Designing a Minibinder Against an Archaeal Exosome Protein

How does a small helical protein take hold of a surface where oily and charged side chains lie side by side? Covering a nonpolar patch is generally favorable, but covering a charge strips away its water, a cost that a suitable partner must repay. Our target, an exosome protein from Candidatus Woesearchaeota, poses this problem across a set of strands and their neighboring loops. Every structure and outcome here comes from computation, and none from measurement.

The target sequence is: MRDVHSVTIRVFAKPEEDASKILEGLKALIPFDLEEEKVKIEVDRALGFNERVIQVFTVRLKKASHTNAFLKFLKEKLGRKQCELLYAQKESRFDEDEFAFFIRALKPAWIEKRNLVLTDSGNCYHIRLQLAAYPRKKEVAMERVKKLFKFDNSRS

The starting minibinder, 65 residues long, is: MLYKYLKKFNLNEEEKKKFEEELKKFEKFLKRAFGISSEKFRKAFNRKDDFEYDLFEEFFEDFKK

A model of the two together, with the target as the first chain:
């Protein structure tokens, strides 16, 4: 049984940043060998104001084994308190049009210390979960979010 | 377009024209790289949780410099 259809992880690198460290951080978010599993890292370049080049790195996980491994790793790195925070914020993180759930992980903390810290800052790894809600209703999507992030709901 | 950002930056007429030119470049990039329609592009600026919104802020971070 699947809680998500896919996971998309994106991050941009500013010209003054170390893009190789950011890319290594992206790989470190994925708990398996991307090359062995034939998962590509997409690279795009945006040419901005004053010829400012911003690189965008994207990983897309669609296979059930990949999304399950990622979600297990994500929850482990977040820990109980941050998972409960995500659950408490579920309404604001949910996109009703696309049935997606958004998580931002602070970029410097992950790059420098492998510390997975939730943030509201745009200086982050963007994690997008495409929720598996059938039928396609908000309450079904919220049950998926509950299963994912209400980390210790067996206390009854 | 993006009236809130024009007001936020307190731009003169020359700066507004330049901002609008760069915004068109950014929209063209999003369409080319991510297949985002003009309608979806306009919607993206109404959501702070979207990657495209964060990329926009980064793309225009130094606009007034």
């Amino acid at each position: 049984m699947r809680d998500v259809h896919s996971v998309t992880i994106r991050v941009f690198a500013k010209p003054e940043e170390d893009a190789s460290k950011i890319l290594e951080g992206l790989k470190a978010l994925i708990p398996f060998d991307l090359e062995e599993e034939k998962v590509k890292i997409e690279v795009d370049r945006a040419l901005g104001f004053n010829e400012r080049v911003i690189q965008v790195f994207t990983v897309r996980l669609k296979k059930a084994s990949h999304t399950n491994a990622f979600l297990k790793f994500l929850k482990e790195k977040l820990g109980r308190k941050q998972c409960e925070l995500l659950y408490a914020q579920k309404e604001s993180r949910f996109d009703e049009d696309e049935f997606a759930f958004f998580i931002r992980a602070l970029k410097p903390a992950w790059i420098e210390k492998r510390n997975l810290v939730l943030t509201d800052s745009g200086n982050c790894y963007h994690i997008r979960l495409q929720l598996a809600a059938y039928p396609r209703k908000k309450e079904v999507a919220m049950e998926r979010v509950k299963k994912l992030f209400k980390f210790d709901n067996s206390r009854s | 377009m993006l009236y809130k950002y024009l007001k936020k930056f307190n731009l003169n007429e020359e700066e507004k024209k330049k901002f609008e030119e760069e915004l068109k470049k950014f929209e063209k990039f999003l369409k080319r790289a991510f297949g985002i329609s003009s309608e979806k592009f306009r919607k993206a600026f109404n959501r702070k949780d979207d990657f495209e919104y964060d990329l926009f802020e980064e793309f225009f971070e130094d606009f007034k410099k």

In the starting model, the binder's helix 4 lays F51, L55 and F59 across the target's strands, helix 2 lies alongside, and helix 3 reaches an acidic loop of the target. Each trial makes substitutions in the best binder so far, which we call the baseline.

Consider F63E. Does it raise, lower, or preserve predicted binding? It lowers it. F63, in the binder's tail, rests against the target's F49, and with glutamate there the binder cannot be placed reliably. A charged carboxylate is probably a poor companion for that aromatic ring. We keep the starting design.

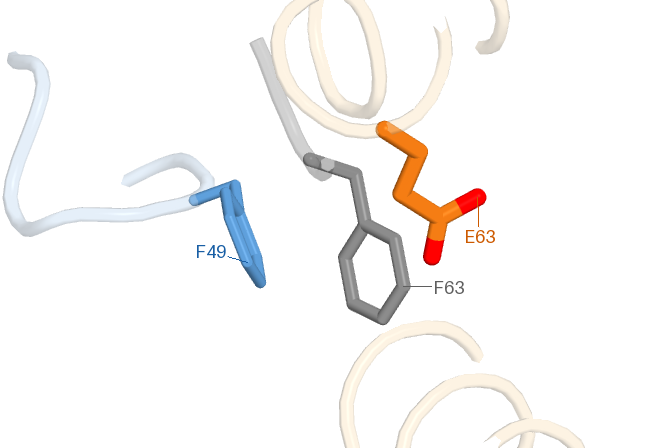
F63E is shown beside the target's F49, with the old side chain in gray, the new one in orange and the target's residue in blue. In every panel, a dashed line is a polar contact in that particular model; the discussion ignores those that don't recur across predictions.

Do K18A, K40M and F63Y together compromise recognition of the target? Yes, predicted recognition suffers. K18 in helix 2 and F63 in the tail both lean on the target's F49, while K40 in helix 3 forms a salt bridge with the target's E98, which methionine cannot do. No dependable arrangement emerges for the variant, so we drop all three without knowing which is responsible.

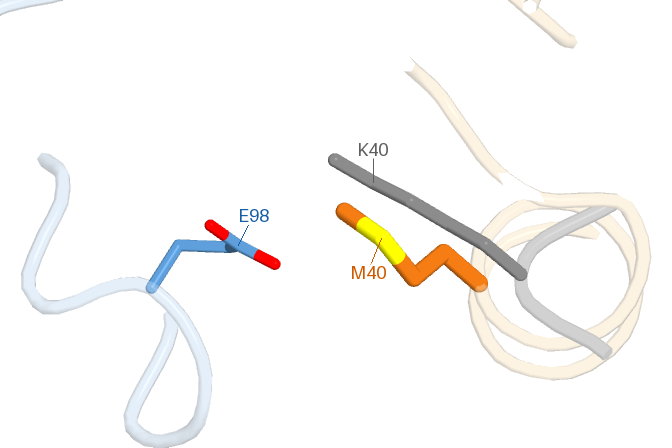
K40M is shown with the target's E98.

Can you tell me if F59M compromises binding? It doesn't; it is predicted to strengthen it. In helix 4, phenylalanine covers the target's A46, L47, G48 and I54, and methionine keeps all but G48. The binder's F60 now reaches the target's F49, and the backbone of binder D49 takes over from D54 in hydrogen bonding to the target's H126. A flexible nonpolar chain may let the helix settle more comfortably. F59M enters the baseline.

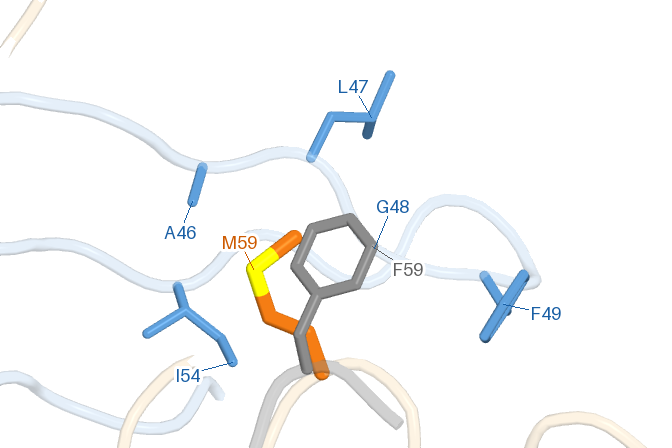
F59M is shown among the target's A46, L47, G48, F49 and I54.

Consider K18D with E22Q, both in helix 2. Does predicted binding rise, fall, or hold? It falls, and the baseline stands. Position 18 has no lasting partner before or after, and position 22 stays against the target's F49. The binder's M59 slips off the target's L47, but the contacts explain little else.

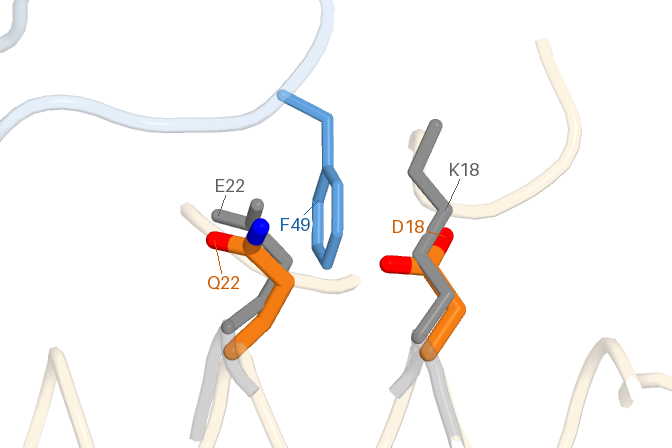
E22Q and K18D are shown with the target's F49.

Does F60W compromise recognition? Yes, in the model it does. Either ring at this helix 4 position meets the target's F49. With tryptophan, binder K43 gains contact with the target's D97, but M59 loses the target's L47. Perhaps the larger ring disturbs its neighbor's fit, and phenylalanine stays.

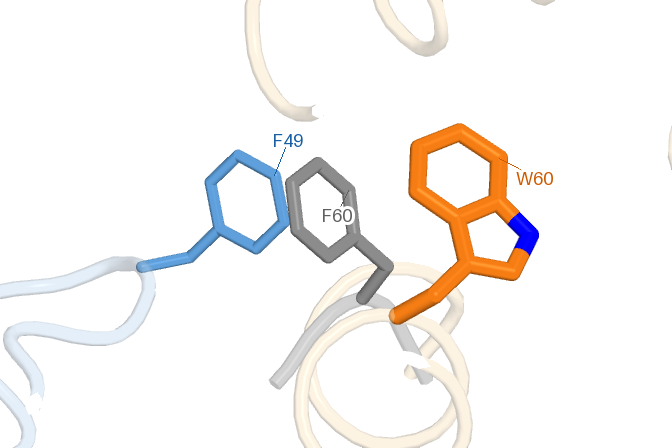
F60W is shown beside the target's F49.

Would you say that F29V, D54L and L55Y together compromise binding? Yes, predicted binding falls sharply. F29 in helix 2 covers the target's D44, R45 and A46. In helix 4, D54 pairs with the target's R104, and L55 sits on the target's F12 and V56. The variant has no trustworthy placement and is discarded. Lost surface, lost charge and crowding are all plausible causes that this trial cannot separate.

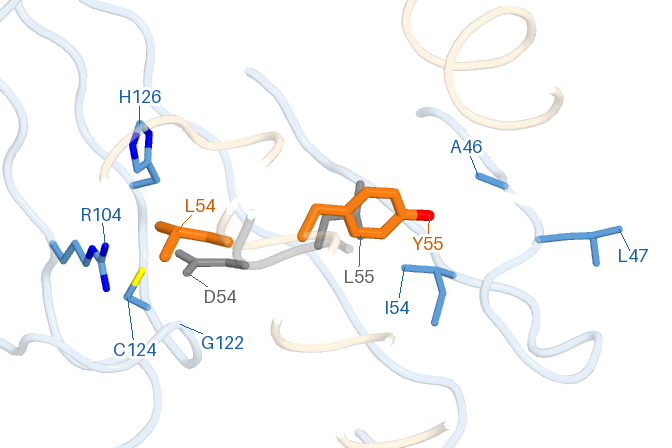
D54L and L55Y are shown with target residues including I54, R104, G122 and H126.

Consider D62G, in the tail. Does it raise, lower, or preserve predicted binding? It roughly preserves it. The aspartate has no steady partner in this baseline, and glycine only grazes the target's F49. Binder M59 gains a backbone hydrogen bond to that residue, while bonding to the target's H126 shifts from the backbones of binder D49 and F51 to D54. These changes may cancel out. The baseline is unchanged.

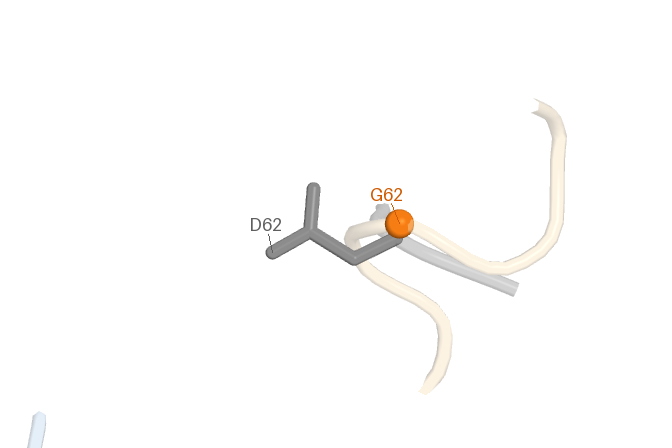
D62G is shown with no target residue near enough to draw.

Does R47K with D54S compromise recognition? Yes, computed recognition weakens. R47 in helix 3 brushes the target's D95, whereas lysine finds no regular partner. At position 54, serine trades the salt bridge with the target's R104 for a hydrogen bond. Losing the charge pair could be costly, but neither substitution is isolated, and neither is kept.

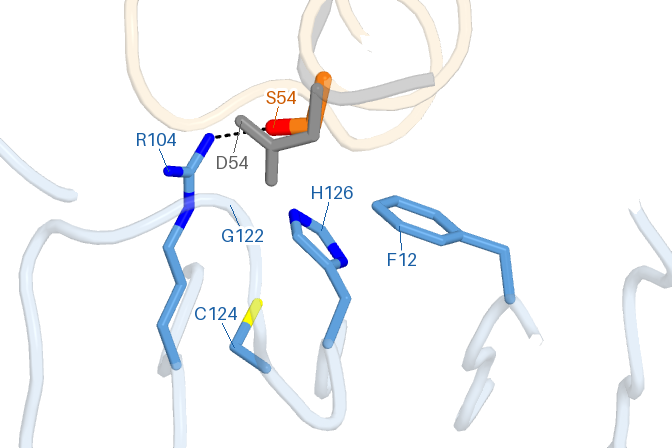
D54S is shown with the target's F12, R104, G122, C124 and H126.

Can you tell me if E22Q alone compromises binding? No, predicted binding is about the same. Glutamine stays against the target's F49 and adds a hydrogen bond to the backbone of the target's L47, with no evident net benefit, so the baseline stands. This suggests that the earlier loss with K18D and E22Q depended on the charge reversal at position 18.

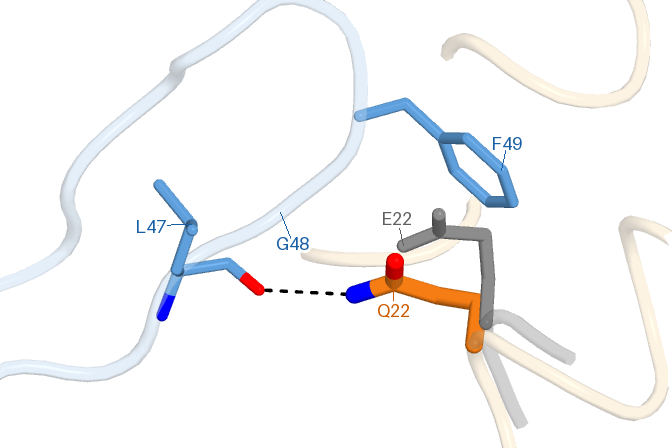
E22Q is shown with the target's L47, G48 and F49.

Now take D54Q. Does it raise, lower, or preserve modelled binding? It lowers it. Glutamine still lies against the target's G122 but gives up the salt bridge with the target's R104, and binder F51 loses its backbone bond to the target's H126. A short, acidic side chain seems to suit this spot better than a longer, neutral one. We keep aspartate.

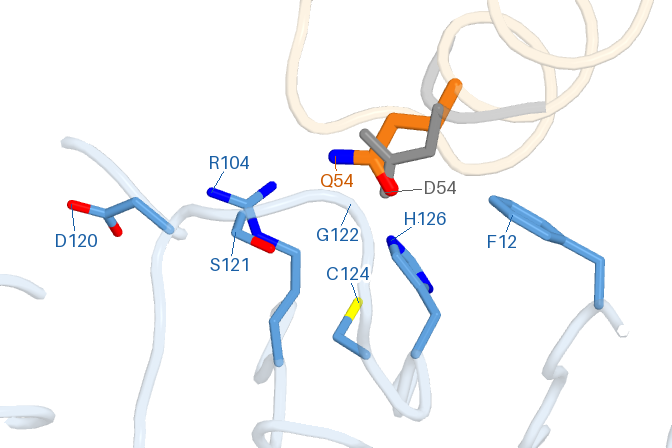
D54Q is shown with target residues including F12, R104, G122 and H126.

Does E22Q combined with D50T compromise recognition? No, predicted recognition improves. Q22 again bonds to the backbone of the target's L47. Position 50, in the loop before helix 4, has only glancing contacts with either side chain, yet binder R47 now bonds to the backbone of the target's S92 and lies against the target's F102. Since E22Q alone was neutral, D50T appears to matter, by itself or with Q22, perhaps by reshaping the loop. Both join the baseline.

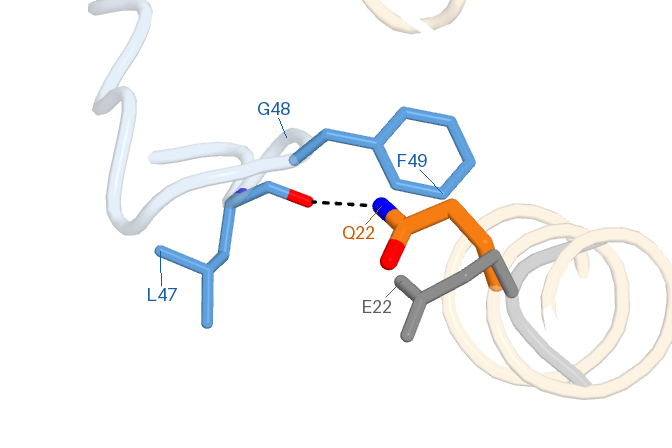
E22Q is shown beside the target's L47, G48 and F49.

Consider D54V with E58W, both in helix 4. Is predicted binding raised, lowered, or preserved? It is lowered. D54 and E58 form salt bridges with the target's R104 and R52, respectively. Their replacements both touch the target's F12 and G122, but neither can pair with a charge. The nonpolar contact apparently fails to repay the lost polar interactions, and we keep both acids.

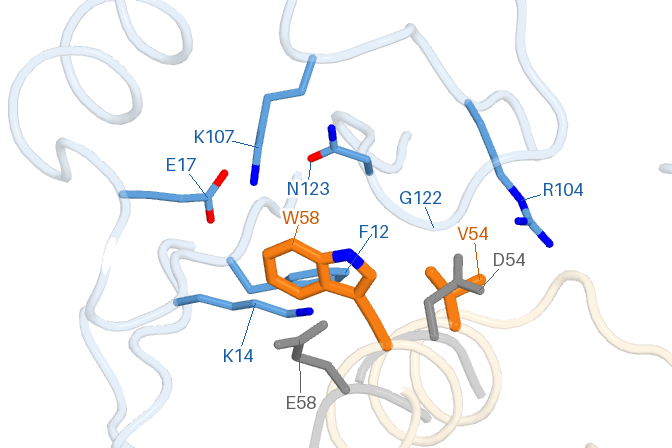
E58W and D54V are shown with target residues including F12, K14, R104 and G122.

Does A33K, in helix 2, compromise recognition? Yes, the prediction worsens. Alanine fits against the target's D44, and lysine adds a salt bridge to it. However, binder F29 loses that same aspartate, and F51 loses the target's V11 and F12. Making room for the long chain may cost more packing than the charge pair is worth. Alanine stays.

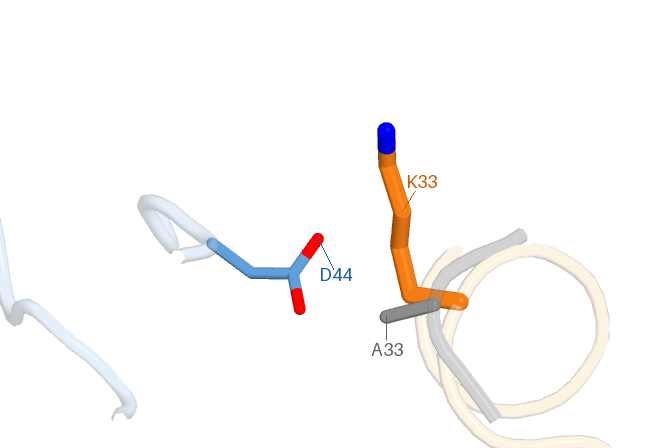
A33K is shown beside the target's D44.

Can you tell me if R47Y compromises binding? Yes, and the predicted loss is large. From helix 3, arginine donates hydrogen bonds to the backbone of the target's S92 and F94 and rests on the target's F102. Tyrosine merely skims the target's D97. Its lone hydroxyl presumably cannot replace arginine's spread of donors, so arginine remains.

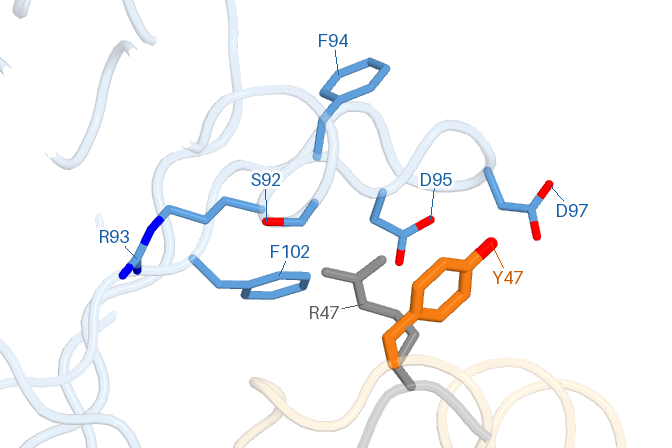
R47Y is shown with target residues including S92, F94, D97 and F102.

Consider E52L, in helix 4. Does it raise, lower, or preserve computed binding? It lowers it greatly. Glutamate forms a salt bridge with the target's R10, while leucine finds no stable contact. Binder R47 also shifts away from the target's S92 and F102. The likely lesson is that the target's R10 needs a countercharge when the binder covers it. E52 stays.

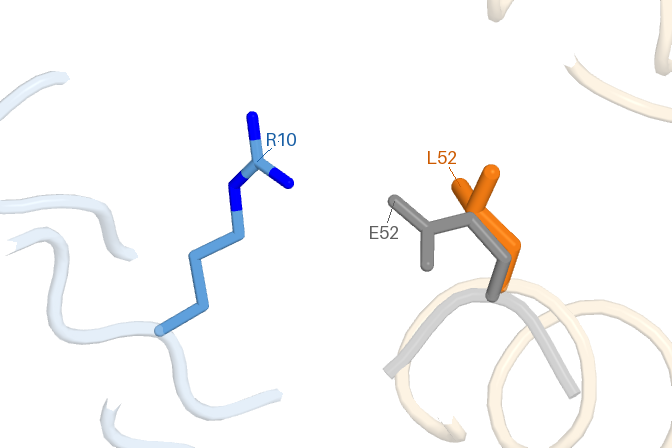
E52L is shown beside the target's R10.

Does K48G compromise recognition? No, recognition is predicted to improve. In the loop between helices 3 and 4, lysine and glycine alike make only faint contact with the target's R104, so the contacts do not explain the gain. Glycine may ease the turn by allowing backbone angles that other residues resist. K48G is carried forward.

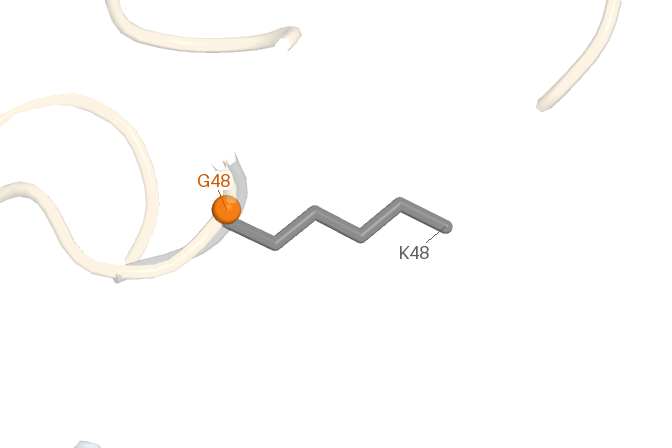
K48G is shown with no target residue close enough to appear.

Would you say that F34H compromises binding? Yes, severely, according to the prediction. F34 in helix 2 lies against the target's R10, whereas histidine makes only marginal contact with the target's R10, V56, T58 and R60. The smaller, more polar ring probably covers this surface poorly and costs more to take out of water. We keep phenylalanine.

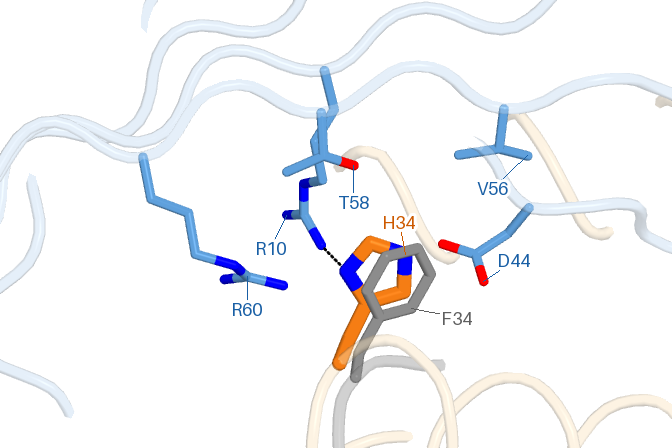
F34H is shown with the target's R10, D44, V56, T58 and R60.

Consider A44L, D62G and F63I together. Do they raise, lower, or preserve predicted binding? They raise it, and all three enter the baseline. In helix 3, leucine just reaches the target's F102, where alanine had no steady contact. In the tail, G62 remains peripheral and I63 keeps a nonpolar contact with the target's F49. Binder F29 and D54 gain the target's V56 and F12, respectively, although D54 loses its salt bridge. Better overall packing may be responsible, but no single substitution can take the credit.

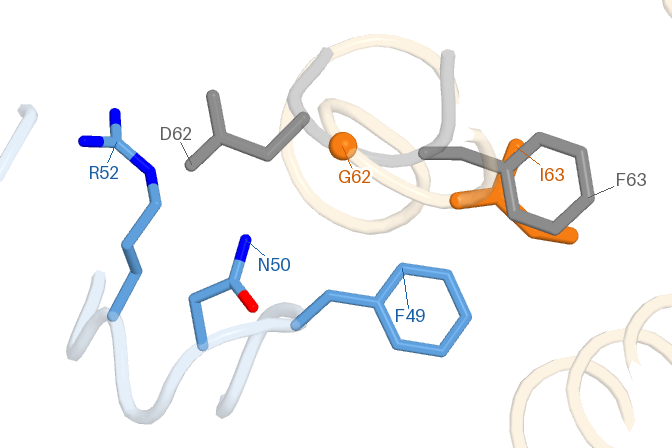
D62G and F63I are shown with the target's F49, N50 and R52.

Do R32W, R47H and L55I together compromise recognition? Yes, predicted recognition is far poorer. R32 in helix 2 pairs with the target's D44, R47 bonds to the target's backbone at S92 and F94, and L55 covers the target's F12 and V56. The variant cannot be positioned with confidence and is set aside. Losing R47 is a reasonable suspect, given R47Y, but any of the three could contribute.

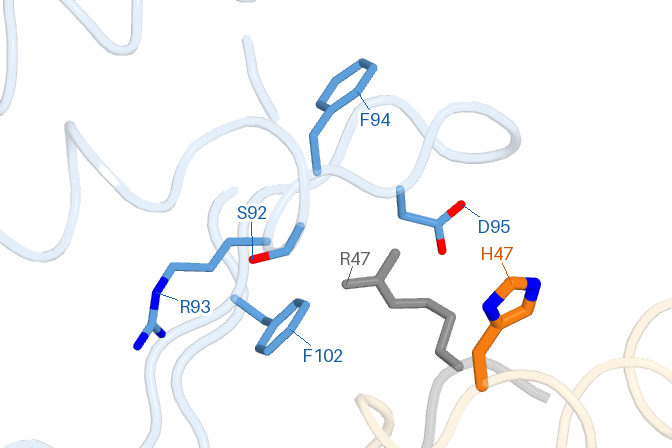
R47H is shown with the target's S92, R93, F94, D95 and F102.

The best design overall therefore carries E22Q, A44L, K48G, D50T, F59M, D62G and F63I. It is predicted to bind far better than the start, with a confidently modelled interface.

Its sequence is: MLYKYLKKFNLNEEEKKKFEEQLKKFEKFLKRAFGISSEKFRKLFNRGDTFEYDLFEEMFEGIKK

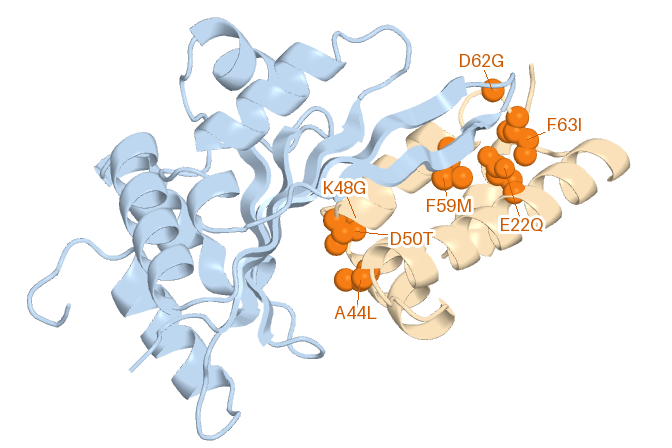
The whole final complex is shown with the target in pale blue, the binder in pale orange and the side chains that differ from the start as orange spheres.

So what does this target want from a binder? The predictions favor a nonpolar center, with binder F29, F51 and L55 over the strands around the target's F12, A46 and V56, a phenylalanine at position 34 against the target's R10, and a flexible methionine at 59. Around the target's F49 they favor nonpolar side chains such as binder F60 and I63.

Beside that center, they favor specific polar partners: glutamate at 52 for the target's R10, and arginine at 47 for the target's backbone at S92 and F94. Aspartate is preferred at 54, near the target's H126, even though its salt bridge is absent from the final model. Binder E58 pairs with the target's R52, though it was never changed alone. In the binder's connecting loop, glycine at 48 is favored, as is threonine at 50 in the company of Q22.

The predictions argue against an acid at binder position 63 and probably at 18, against lysine at 33 or tryptophan at 60, and most strongly against histidine at 34, tyrosine at 47 or leucine at 52. They favor designs that preserve the central packing while giving the surrounding polar groups their partners.